Reading a nanobody interface on an Spx/MgsR regulator

The surface this nanobody covers is a mostly polar patch of loops and short helical stretches, rich in threonine and arginine, with only a little exposed hydrocarbon. It belongs to an Spx/MgsR family transcriptional regulator from Gammaproteobacteria. Every structure and outcome here comes from computation, and none from measurement.

The target sequence: MIKLYGIKNCDTVRKARKWLEQKGIEHTFTDYRDEPLSKSELNGWYDAVGDKLLNKRSTTWKQLSDAERSADSKDAIVGLLAQHPTLIKRPVLVKADTVHVGFSDKDYQQFF

The starting nanobody: EVQLVESGGGLVQAGGSLRLSCVASGIDIESDRLAWYRQPPGNERDWVATIEGDKIYYADSVKGRFTVSRDNAKNTLYLQMNSLEPEDTATYYCWDDFSEIWGQGTLVTVSS

The two are predicted to dock like this:
């Protein structure tokens, strides 16, 4: 089962969903504003992709204190992601044991 | 399709005021997370302010001088800038945190 996560009206998320639909690839989509991610899921994703999971483009990132932005431990980063969903880089593609963040046609062609 | 169009920039003397507008389409600004950023010449984009629902956040450098508001009927976000200083000179951008779409920017020049 292919699982895609993100924020529904994000332009990049819409591109990823359209790509999967056009290829006839069955998948589920979760908007993590509506269905919050567990720390267990976030820990697993962080283990797979590391700091790439952190969305520094978010206004939330800009609003954080200097101490919060300086956090570099897994626990601190995962805590921020759980508290602030816009800090999670999107979309997140989960295919079997593989986790991928972001979308490009080239990357997705390599996974399918 | 999300589109953000800024206007209202121009040349103003120090101590003066300007009001910027950001007309949005493809989203409902009342239920979105929107922000103003600015890019001083030769520098990176800096966060200025965020509005989400009834909550408004400001960067320390603009608190007390800048005010964010919106007109839901016109789907328009405003930035009222008072007591302008030369260091406020920048291209001002509207950003939608959910869709991750920028506007084209509007230039504000503050002369001494």

Residues are numbered sequentially along each chain, without an antibody numbering scheme. At the outset, the binder's CDR3 runs past target residues I7, D11, R33, N55, R57, S58, T59, T86 and R90, while CDR1, CDR2 and the framework face the helical residues T59, T60, K62 and Q63. Both chains start with an arginine at position 33, so watch whose is whose. Each step makes a substitution in the incumbent, the best design so far, and is judged against it.

What is the predicted effect of S99W on binding? Negative, and strongly so. The binder's S99, in CDR3, forms a backbone-to-backbone hydrogen bond with target D11. Tryptophan has the same backbone atoms, yet the variant yields no reliable model of the complex. A bond between main chains needs a close approach, which may leave no room for an indole ring.

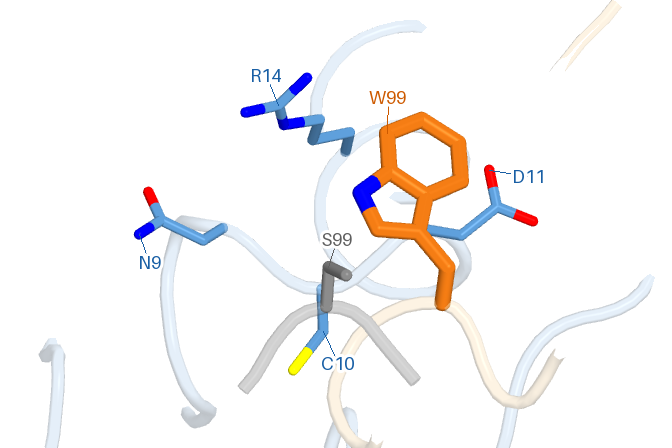
S99W beside target N9, C10, D11 and R14, with the old side chain in gray, the new one in orange and target residues in blue. The close-ups each come from a single predicted structure, whose polar contacts are dashed; the text follows the consensus of the predictions, so the two can differ.

What is the net effect when the incumbent takes on F98A? A large loss in predicted binding. The CDR3 residue F98 rests against target I7, R33 and T86, and its backbone hydrogen-bonds to target R90. With alanine, the binder finds no convincing placement. A lone methyl group probably cannot replace what the ring provides.

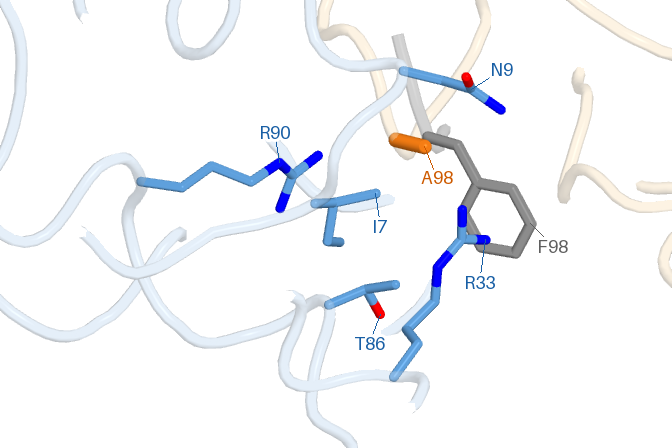
F98A with target I7, N9, R33, T86 and R90.

What does S99F do to the modelled strength of the complex? It weakens it. The setback is milder than with tryptophan, but again no dependable structure emerges to show whether the backbone bond to target D11 survives. Crowding remains a reasonable guess.

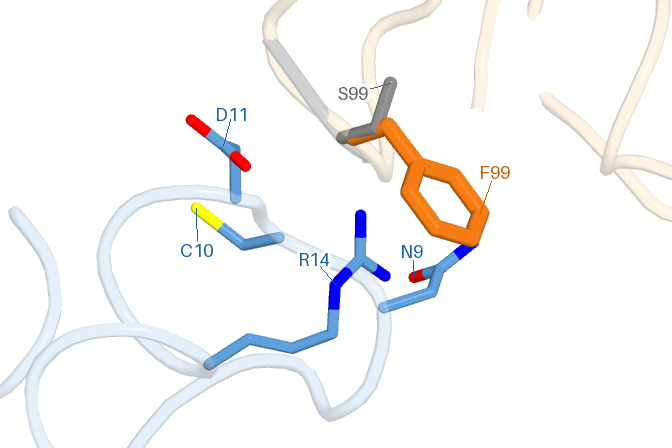
S99F, overlaid on the earlier design's pose, near target N9, C10, D11 and R14.

In which direction does R33S shift predicted affinity? Sharply downward. The binder's R33 reaches from CDR1 to hydrogen-bond with target T59, T60 and Q63, and the serine variant cannot be positioned with any certainty. Serine can hydrogen-bond too, but it gives up both the reach and the positive charge, and either could matter.

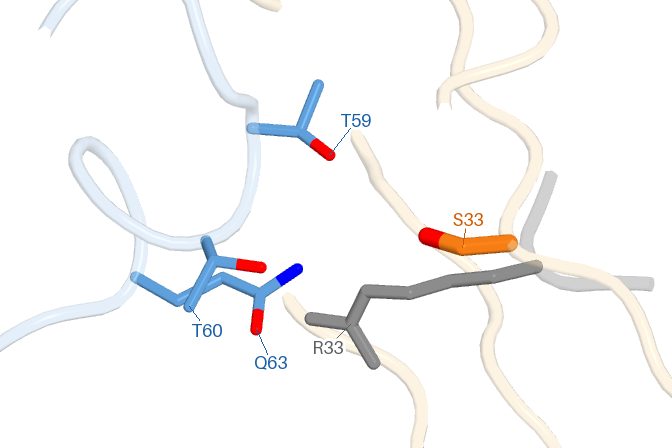
Binder substitution R33S facing target T59, T60 and Q63.

Does F98H hurt binding? Yes, it is predicted to. Histidine keeps the contacts with target I7 and R33 and the backbone bond to R90, and even adds a hydrogen bond to that R33. However, it lets go of target T86, while binder Y37 and W95 lose touch with target K62 and R57, respectively. The new bond apparently does not repay the lost packing.

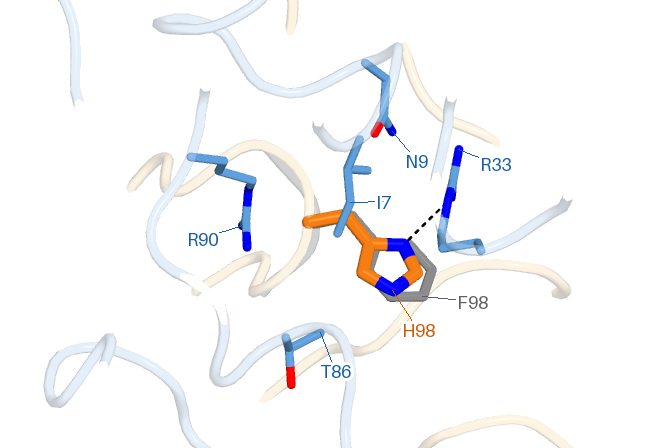
F98H among target I7, N9, R33, T86 and R90.

True or false: the F98D variant and the incumbent bind about equally? False; the variant is predicted to bind far better. Aspartate also gives up T86 while keeping I7 and the backbone bond to R90, but it forms a salt bridge with target R33. Elsewhere, I27 and D28 in the binder's CDR1 engage target N9, and the binder's own R33 settles against T60. Binder Y37 and W47 come away from target K62, and W95 from R57.

The comparison with histidine is instructive, since both variants shed similar contacts. A full negative charge beside the target's arginine, together with the new hold on N9, plausibly makes the difference. F98D becomes the incumbent.

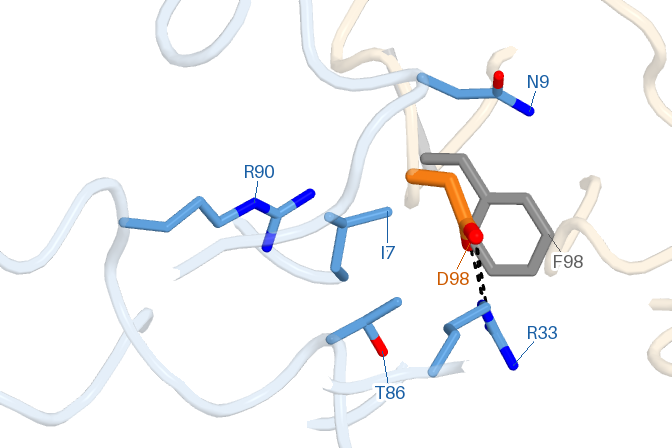
F98D with target R33 and the nearby I7, N9, T86 and R90.

What is the computed effect of D98W? Negative. Tryptophan spreads across target I7, R33, P85 and T86 and keeps the backbone bond to R90, but it cannot form the salt bridge. Binder D32 pairs with target R33 instead, and binder T50 and D97 gain contacts with Q63 and S58. Meanwhile, I27, D28 and D32 all release target N9. Covering more surface seems a poor exchange for the aspartate and the CDR1 contacts that accompany it.

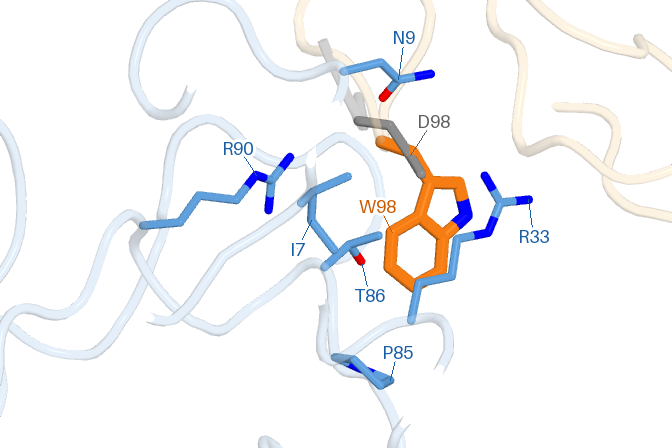
D98W against target I7, N9, R33, P85, T86 and R90.

What is the net result of altering the incumbent with D98M? A heavy loss in expected binding. No trustworthy complex is found. Methionine offers neither a charge for target R33 nor a rigid ring to lay against I7, which may be why it fares worse than tryptophan.

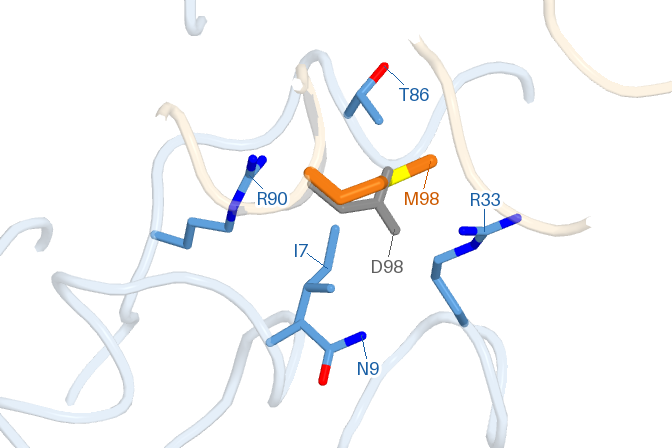
D98M near target I7, N9, R33, T86 and R90.

What does R33K in the binder do to the complex? It is predicted to strengthen it. In the incumbent, this arginine hydrogen-bonds to target T60 and Q63 and leans on T60. Lysine retains the hydrogen bonds with less packing, and the side chain of binder D97 trades a bond to target T59 for one to T60. These small shifts do not clearly explain the gain, though a slimmer group with the same charge may fit more easily. R33K is carried forward alongside F98D.

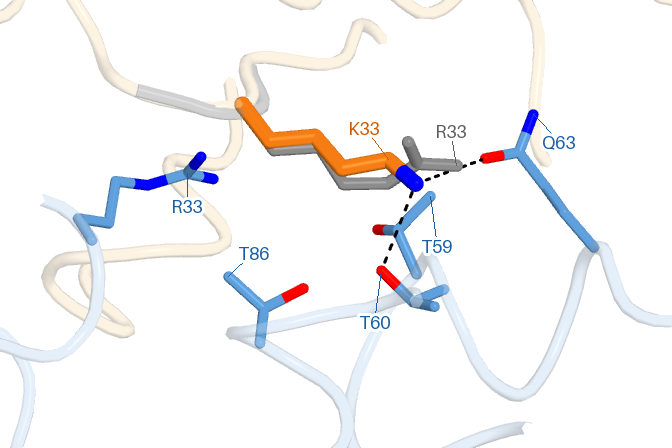
Binder substitution R33K with target R33, T59, T60, Q63 and T86.

Which way does D97E move the expected affinity? Downward. D97 is a hub in CDR3: it nestles against target S58, T59 and T86, hydrogen-bonds to the backbone of T59 and T60 and the side chains of T60 and T86, and uses its own backbone to bond with R90. Glutamate preserves most of this, but swaps the T86 bond for one to T59.

Binder E100 gains a contact with target C10, while D28 and D32 lose their bonds to target N9 and D98 packs less against target R33. The extra methylene probably nudges the binder enough to loosen these neighbors.

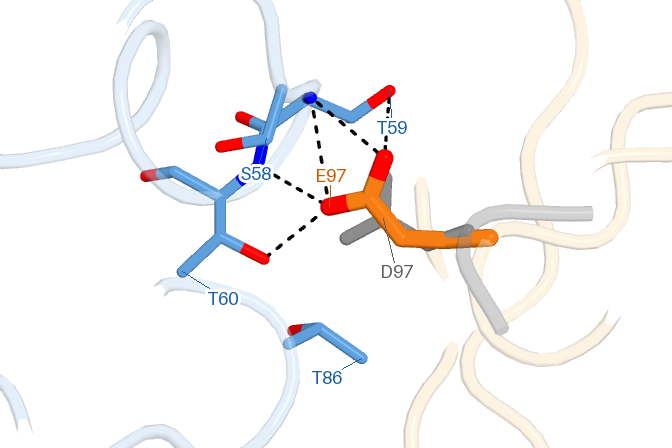
D97E beside target S58, T59, T60 and T86.

Does D98S harm the modelled binding? Yes, badly. The prediction no longer settles on a credible arrangement. Serine is small and polar like aspartate but cannot make a salt bridge with target R33, which suggests that the aspartate's advantage depends on its charge.

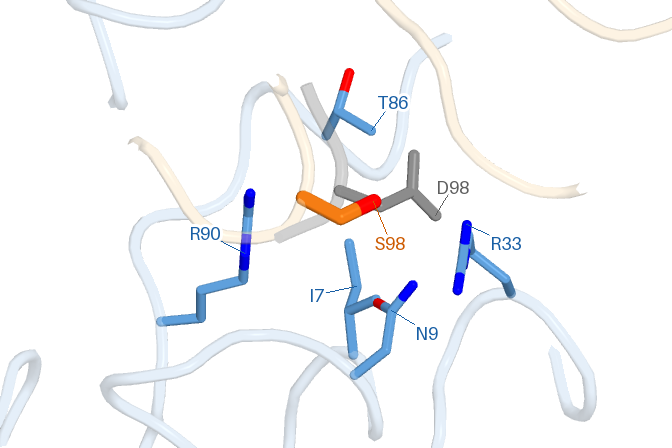
D98S with target I7, N9, R33, T86 and R90.

Here is a claim: the S99K variant binds about as well as the incumbent. Is it true? No; the variant is predicted to bind much worse. Serine's backbone partner is the acidic target residue D11, so lysine might look like a natural match, but the resulting model is too uncertain to read. As with the aromatic residues, the likeliest problem is a larger side chain where the backbones must meet.

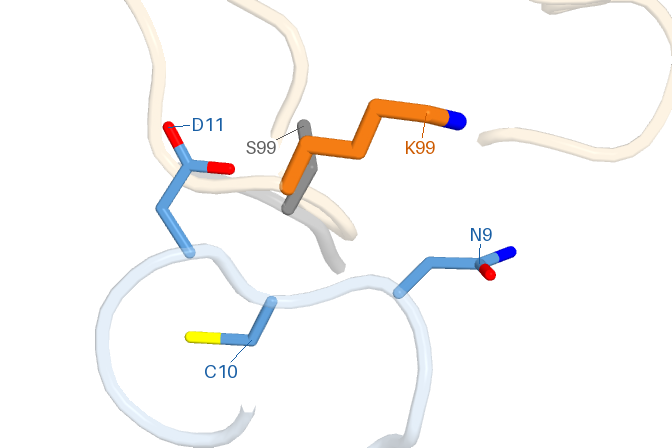
S99K next to target N9, C10 and D11.

How does T50S affect predicted binding? Positively. Threonine and serine at this CDR2 position both hydrogen-bond to target Q63, so the substitution removes only a methyl group. Binder K33 now touches target T59, and binder Y57 lies against Q63. The missing methyl may let these neighbors settle closer while the hydroxyl keeps its job. T50S joins F98D and R33K in the incumbent.

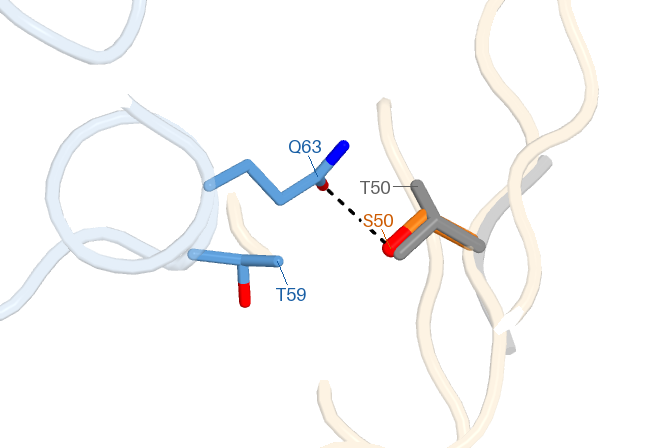
T50S with target T59 and Q63.

What is the net effect of giving the incumbent Y57S? Essentially none is predicted. The CDR2 tyrosine rests on target Q63, whereas serine hardly reaches it. That ring contact therefore seems dispensable, even though it appeared with the gain from T50S. The incumbent keeps Y57.

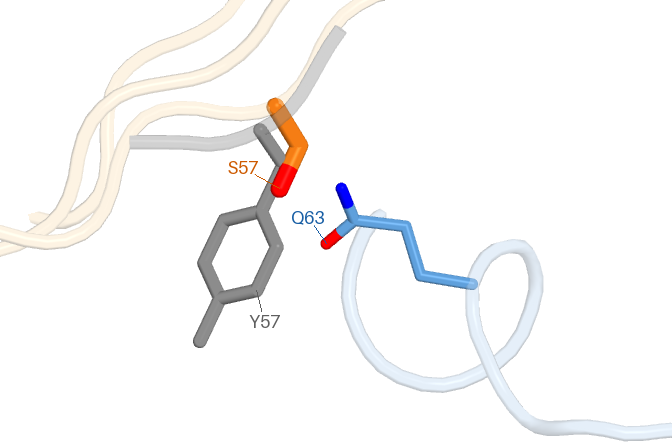
Y57S near target Q63.

What does D97S do to the computed strength of the complex? It weakens it greatly. The variant has no well-defined position on the target. A short hydroxyl side chain presumably cannot reproduce the carboxylate's network with target T59, T60 and T86. Taken with D97E, this points to a need for both the acidic group and the right length.

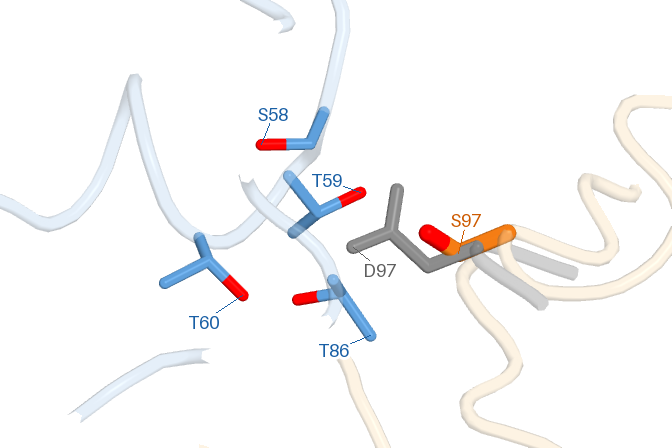
D97S facing target S58, T59, T60 and T86.

In which direction does S31D shift affinity? Neither; it is predicted to stay about the same. This CDR1 residue only grazes target R33, whether it is serine or aspartate. An acid loosely placed near the arginine seems to earn nothing like the reward of one that forms a salt bridge. The incumbent keeps S31.

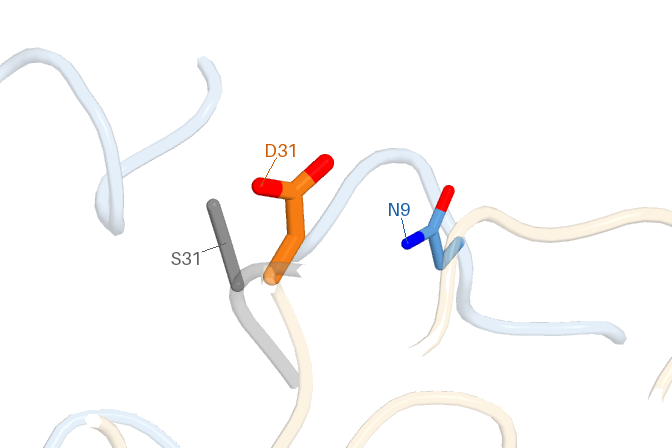
S31D in the vicinity of target N9.

Does K33E in the binder hurt binding? Yes, the predicted damage is large. Glutamate keeps lysine's packing with target T59 and T60 and its bond to Q63, and adds hydrogen bonds to T60 and T86. Binder A35 and W47 also gain contact with T59. But binder D97, while picking up a bond to target S58, loses its hold on both the backbone and side chain of T60, and binder E100 loses its bond to target N55.

A second carboxylate here may repel D97 and compete for its partners. That would fit the preference for lysine or arginine over serine and glutamate, and it shows why a substitution cannot be judged by its own contacts alone.

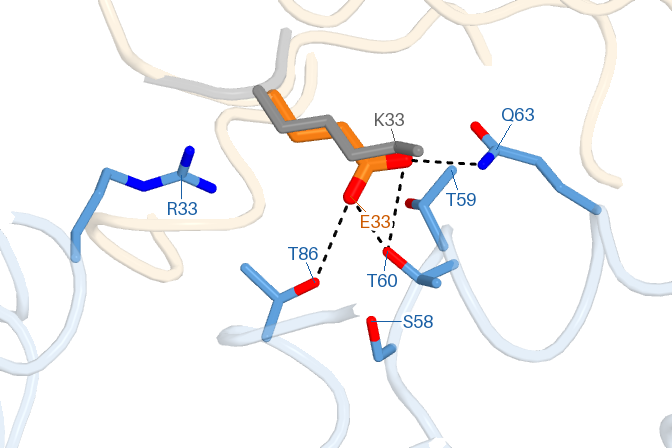
Binder substitution K33E among target R33, S58, T59, T60, Q63 and T86.

True or false: D98F leaves binding about where the incumbent has it? False; the variant is expected to bind worse. The original phenylalanine touches target I7 and T86 and keeps the backbone bond to R90, but the salt bridge and packing with target R33 disappear. Binder A35 and W47 gain contact with target T59, and W47 with K62, while I27, D28 and D32 release N9. Aspartate evidently keeps its advantage with K33 and S50 in place.

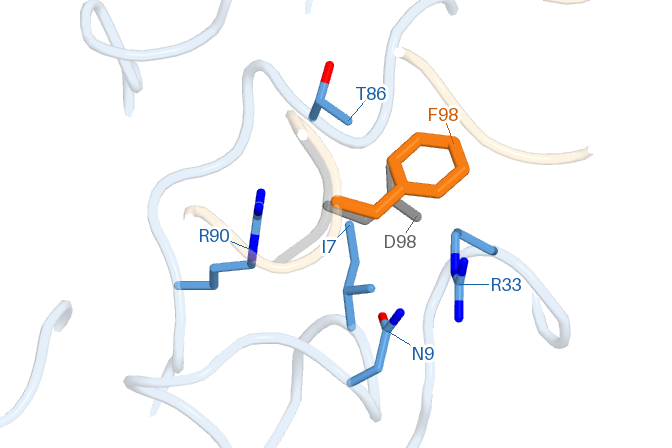
D98F with target I7, N9, R33, T86 and R90.

The best design overall combines R33K+T50S+F98D and is predicted to bind far better than the start, with a confidently modelled interface.

Its sequence: EVQLVESGGGLVQAGGSLRLSCVASGIDIESDKLAWYRQPPGNERDWVASIEGDKIYYADSVKGRFTVSRDNAKNTLYLQMNSLEPEDTATYYCWDDDSEIWGQGTLVTVSS

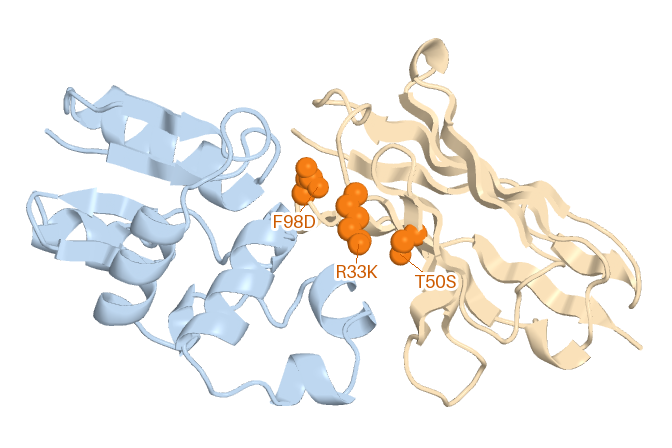
The whole final complex, with the target in pale blue, the binder in pale orange and the side chains that differ from the start as orange spheres.

What this target wants, as far as the predictions go, is well-placed polar groups of modest size. CDR3 appears to carry much of the interface. The predictions favor aspartate at binder position 98, paired with target R33, and aspartate at 97, bonded into target T59, T60 and T86, with the backbones of both engaging R90. At 99 they favor keeping the small serine, whose backbone meets target D11. Outside CDR3, they favor a positive side chain at binder position 33, lysine over arginine, and serine at 50 to bond with target Q63. The CDR1 contacts with target N9 also look worth preserving, since losing them repeatedly accompanies weaker predicted binding. Binder positions 31 and 57 tolerate the substitutions tried.

The predictions argue against bulky or long side chains at binder position 99, uncharged ones at 98, a longer acid or a serine at 97, and a serine or a negative charge at 33. Above all, they favor changes that leave the neighboring hydrogen bonds intact over those that merely add contacts.